# Side-chain substitutions in a minibinder for COMM domain-containing protein 1

The target is COMM domain-containing protein 1.

Target sequence: MAAEQPQPEGSKPLSGLLSGIAQATYYGHAGITEELLRGQLYPEAAPHEFRALLAKMSGVLKSVASADMDLNQLEAFLTAQTKKQGGITADQAAVIAKFWKNHRTKIRESLINQSRWDNTLKNMNWRVDLKSQSRHVDQINTPVAIVEMELGKNGQESEFLCLEFDEARVNQMLKKLSEIEKSITALTQTT

Starting binder sequence: QLHLEGKHLPAVASREEFAEAARLVRNVIAYIIRFVESGDASPQIVRSVEELREDLRAIARRNR

The structures and binding outcomes described here are all computed predictions, with no experimental measurement behind them.

## The two helices and the N-terminal loop

The first candidate combines F35M, V49I and R57K. In the binder's first helix, F35 rests against target I184 and L187. In the second, V49 touches target W117, while R57 lies against target L161 and forms a salt bridge with E159. Together the substitutions reduce predicted affinity, so the starting design is kept. The model cannot place this candidate reliably. Trading a rigid ring for flexible methionine may loosen the packing, but the three effects cannot be separated.

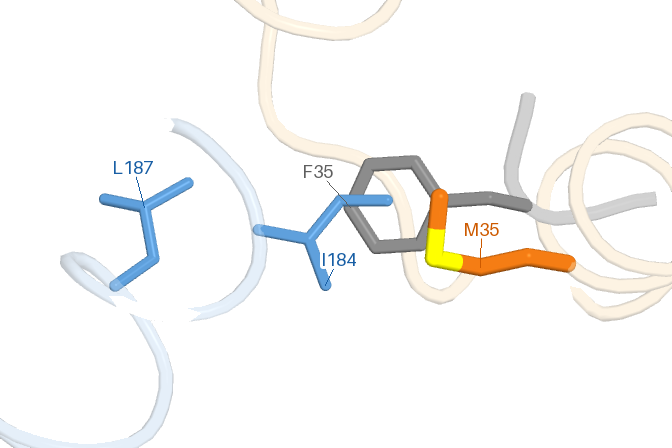
F35M beside target I184 and L187, with the old side chain in gray, the new one in orange and target residues in blue. Here and below, any dashes link polar atoms that lie close in one sampled model; some don't hold up in repeat predictions, and the text doesn't count them.

V28G removes a first-helix side chain that leans on target L177. Per the model, binding moves sharply upward, and this becomes the best design so far. G28 only grazes L177. Elsewhere, binder E5 gains a salt bridge to target K182 and binder V25 reaches target F165, while binder L24, Q44 and V49 lose touch with target L174, A67 and W117, respectively. Glycine usually destabilizes a helix, so my guess is that the β-branched valine fits awkwardly here and its removal lets the binder settle differently.

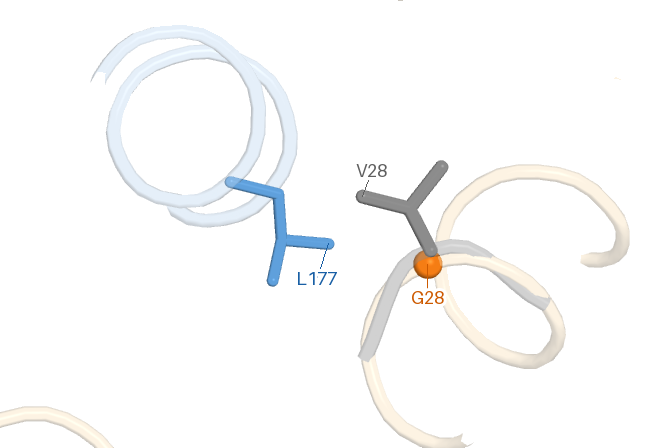
V28G beside target L177.

With G28 in place, the next candidate adds E5K, E37F and R47L. Binder E5 pairs with target K182, and binder R47 touches target S66. Binder E37 lies against target T120 and hydrogen-bonds to the backbone of L121. The set is expected to lower affinity greatly and is dropped. K5 merely brushes target S178 and E181, F37 does the same with W117 and N119, and L47 has no lasting partner. Binder I33 and A60 also let go of target L121 and L161. Charge reversal near K182 and the missing backbone hydrogen bond are both plausible causes, though neither is isolated.

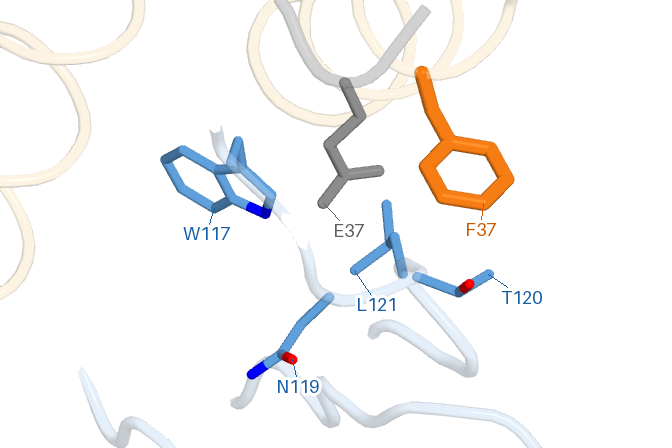
E37F with target W117, N119, T120 and L121.

## Polar side chains along the interface

S48Q lengthens a second-helix serine that sits against target I180. The substitution is about neutral for predicted affinity and is not kept. Q48 holds on to I180 and adds a hydrogen bond to target S183. That bond may do little more than repay the cost of stripping water from a flexible side chain and fixing it in place.

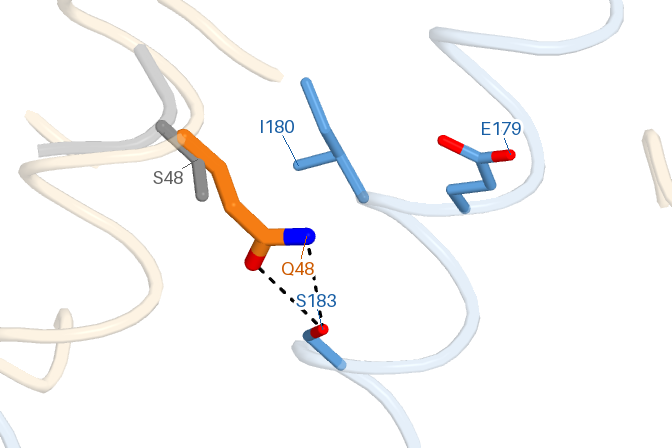
S48Q with target E179, I180 and S183.

R23L replaces a first-helix arginine lying on target W126. Modelled binding moves neither up nor down to any real extent, and R23 stays. Leucine covers the same ring, which suggests that the contact needs only an aliphatic surface. The salt bridge from binder E5 to target K182 also disappears, so that pair is probably dispensable.

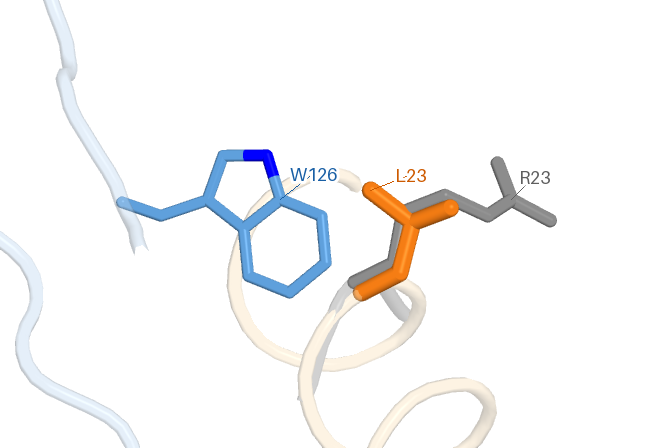
R23L beside target W126.

N63S sits in the binder's C-terminal tail, where asparagine touches target E164 and hydrogen-bonds to the backbone of C162. It is expected to leave affinity essentially intact and is not carried forward. Serine contacts target L163 and E164 and bonds to the E164 backbone instead. One link to this strand seems about as good as the other.

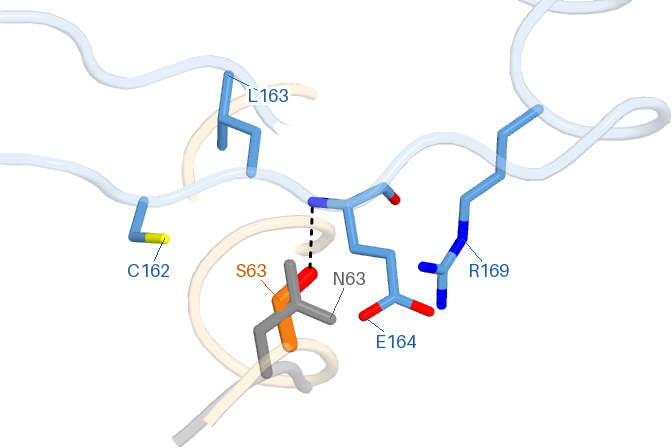
N63S with target C162, L163, E164 and R169.

## The second helix, facing W117 and the target's C-terminal helix

E5P, I45F and R53P come together. Binder E5 pairs with target K182, binder I45 nestles among target S183, I184 and L187, and binder R53 lies along target R116 and W117. These substitutions greatly reduce predicted affinity, and none is kept. No dependable bound structure emerges. Proline at 53 could disrupt the helix, and phenylalanine at 45 could crowd its neighbors, but the blame cannot be assigned.

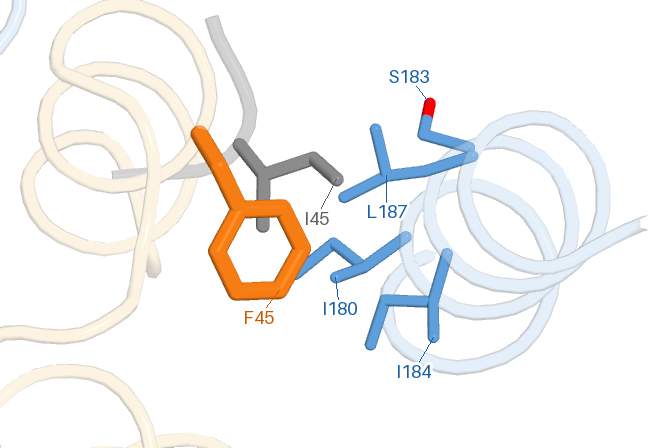
I45F laid onto the earlier design's pose, with target I180, S183, I184 and L187.

R53D, on its own, reverses the charge of the binder residue lying along target R116 and W117. Per the model, binding stays roughly level with the best design so far, which keeps its arginine. D53 still touches W117 but leaves R116, while binder V49 and R57 regain target W117 and L161, respectively. Positive charge is apparently not required here, although the recovered contacts may offset a small loss.

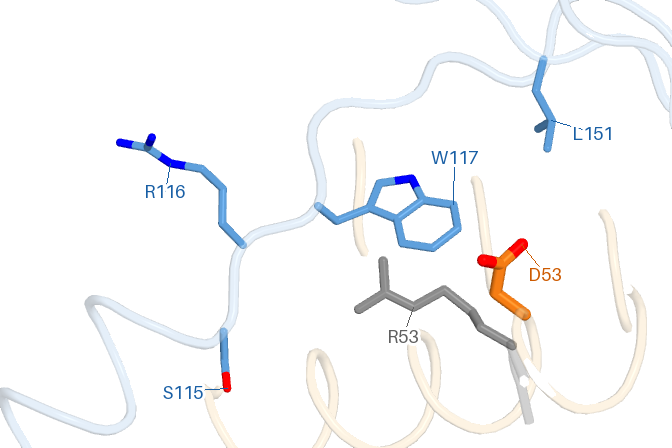
R53D with target S115, R116, W117 and L151.

I45K puts lysine where the binder's isoleucine meets target S183, I184 and L187. It is expected to lower affinity by a large margin, so I45 stays. The model settles on no trustworthy placement, leaving no new contacts to read. The likely trouble is that a charged amine loses water against I184 and L187 without gaining a partner. As a lone substitution, this marks position 45 as sensitive.

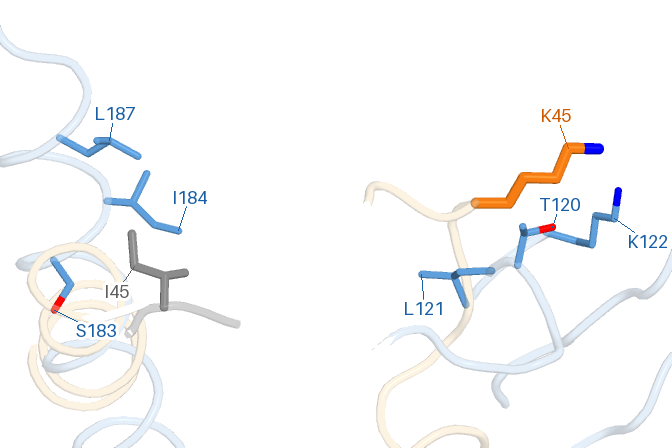
I45K laid onto the earlier design's pose, with target T120, L121, K122, S183, I184 and L187.

## The first helix, between the target's strands and helix

The next candidate carries L9T, V25Y and I33L. Binder L9 touches target E167 and V170 and makes a backbone hydrogen bond to N171. Binder V25 is surrounded by target F165, V170, M173 and L174, and binder I33 meets target L121. The substitutions reduce predicted affinity severely and are set aside. The bound arrangement is too uncertain to interpret. I suspect tyrosine is too large and polar for the site at 25, but either other substitution could contribute.

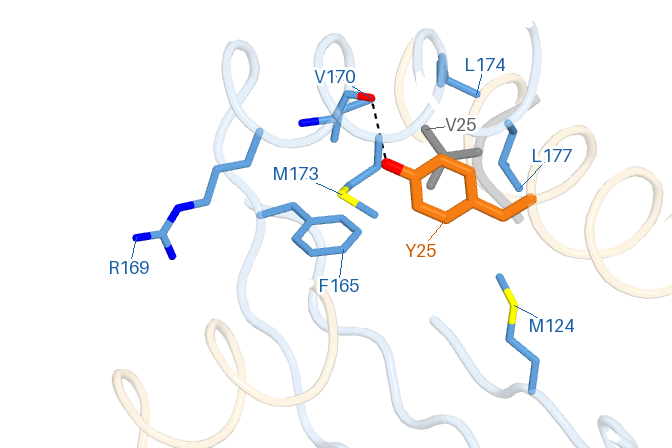
V25Y with target M124, F165, R169, V170, M173, L174 and L177.

R26V, D40R and R53L span both helices and their connecting loop. Binder R26 lies on target M124 and W126 and hydrogen-bonds to the M124 backbone. Binder D40 skims target L187, and binder R53 contacts target R116 and W117. Per the model, binding moves upward, and all three join G28 in the best design so far.

V26 gives up the hydrogen bond but keeps both packing partners and adds target V147. L53 sits between target W117 and L151, while R40 remains marginal. Binder V49 and E50 pick up target W117 and binder V25 reaches target L177, though binder L4 and I33 lose packing against target E181 and L121. The likeliest explanation is that compact hydrophobic side chains suit these nonpolar patches better than arginines do, but no single substitution can take the credit.

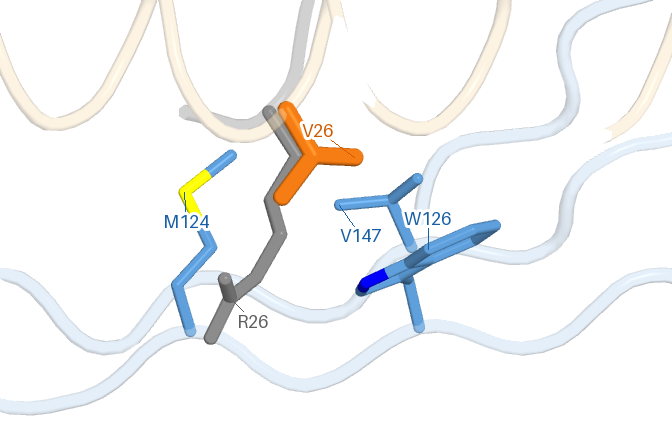
R26V with target M124, W126 and V147.

A30Y enlarges a binder alanine that scarcely reaches target L121 and M124. It is expected to leave affinity about the same, and A30 is retained. The tyrosine and binder I33 both settle against L121, while binder E37 slips off target T120. The gains and the loss may simply cancel.

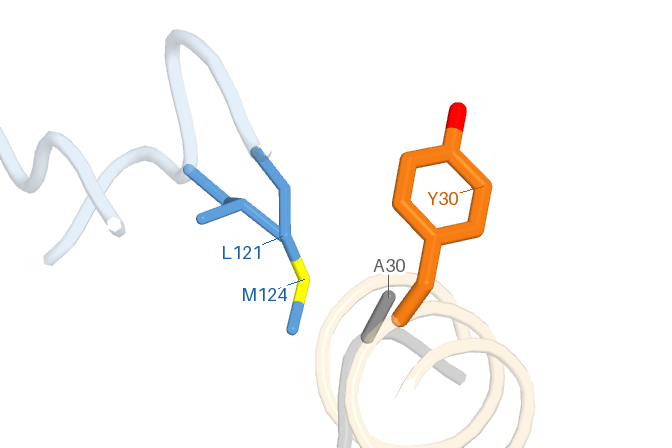
A30Y with target L121 and M124.

## Along the target's C-terminal helix

G28W, I32V and E51Q are tried as a set. Binder G28 and E51 make only glancing contact with target L177 and K176, respectively, and binder I32 rests on target L177 and I180. The set is roughly neutral for predicted affinity and is not adopted. W28 lies across target L177 and E181, V32 keeps the isoleucine's partners, and Q51 has no persistent contact. Binder L4 and I29 gain packing with target E181 and F165, while binder V25 and L52 lose target V170 and K176. Position 28 can therefore hold a large ring, at least in this company, so size alone is unlikely to explain valine's disadvantage there.

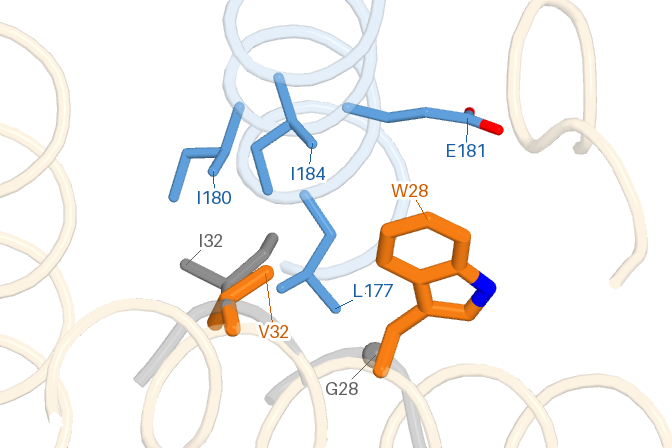
I32V and G28W with target L177, I180, E181 and I184.

I32A trims that same binder isoleucine, which rests on target L177 and I180, to a methyl group. Modelled binding shifts appreciably in neither direction, and I32 stays. A32 hardly reaches I180, but binder Y31 now meets target I184 and binder L4 packs against target E181. Either these contacts compensate or the isoleucine contributes little.

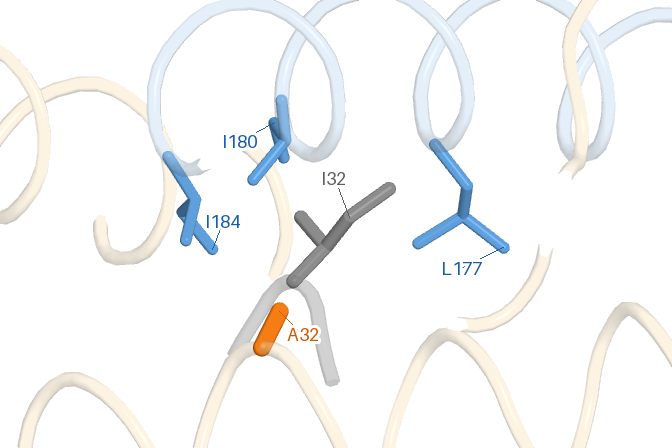
I32A with target L177, I180 and I184.

S48Q returns, now in the design carrying V26, R40 and L53, where the serine still touches target I180. It is expected to leave affinity much as it was and is again left out. Glutamine keeps I180 and hydrogen-bonds to target S183 as before, reinforcing the impression that this bond brings little net benefit.

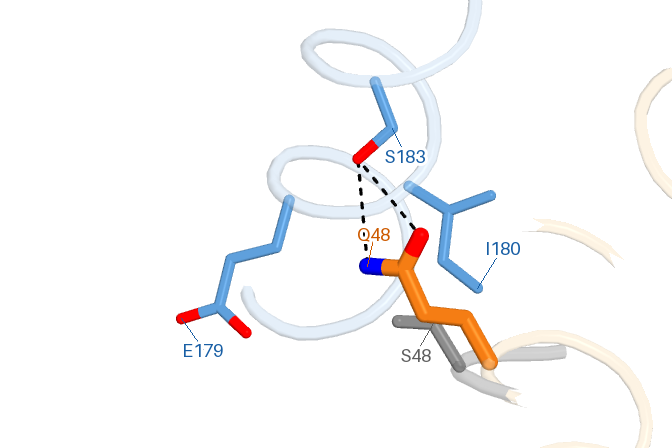
S48Q beside target E179, I180 and S183.

V12G removes a side chain in the binder's N-terminal loop that has no regular contact with the target. The substitution is about neutral for computed affinity, and V12 remains. G12 only brushes target E167, so this position probably adds little to the interface.

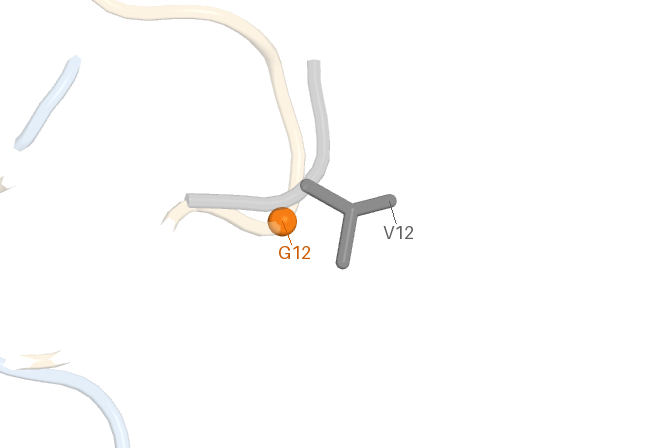
V12G, with no target residue close enough to be drawn.

## The interface as a whole

The best design overall carries R26V, V28G, D40R and R53L. Its predicted binding is far better than that of the starting design, and its interface is modelled with confidence.

Final binder sequence: QLHLEGKHLPAVASREEFAEAARLVVNGIAYIIRFVESGRASPQIVRSVEELLEDLRAIARRNR

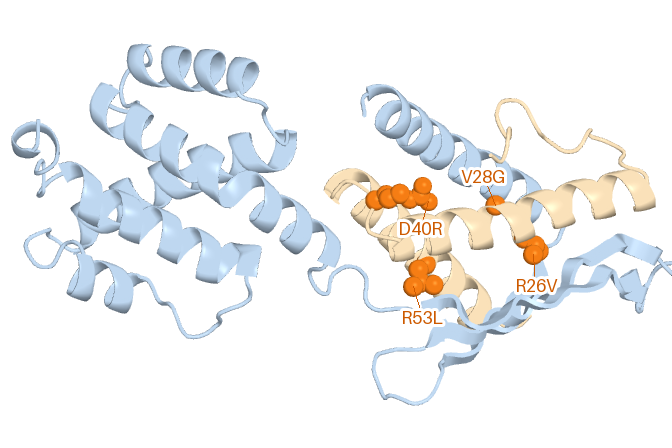
The whole final complex, with the target in pale blue, the binder in pale orange and the side chains that differ from the start as orange spheres.

The predictions favor a binder that covers both the target's strands and its C-terminal helix with well-fitted hydrophobic side chains. Binder V25, F35, I45 and L52 face the helix, while F18, I29 and L56 bridge helix and strands. Binder V26 and L53, favored as part of one set, put aliphatic groups against target W126 and W117. Polar anchors surround this core: backbone hydrogen bonds from the binder's N-terminal loop to target N171 and E181, binder E37 bonded to the target L121 backbone, and salt bridges from binder D55 and R57 to target K176 and E159. Several of these positions, including 18, 29, 52, 55 and 56, are never varied, so their roles rest on modelled contacts alone.

The clearest predicted preferences are glycine over valine at 28 and isoleucine over lysine at 45. Combined substitutions argue more tentatively against tyrosine at 25, proline at 53, phenylalanine at 37 or 45, and giving up the ring at 35. Positions 12, 23, 30, 32, 48 and 63 tolerate the alternatives tried, and an extra contact or hydrogen bond there brings no clear gain in predicted affinity.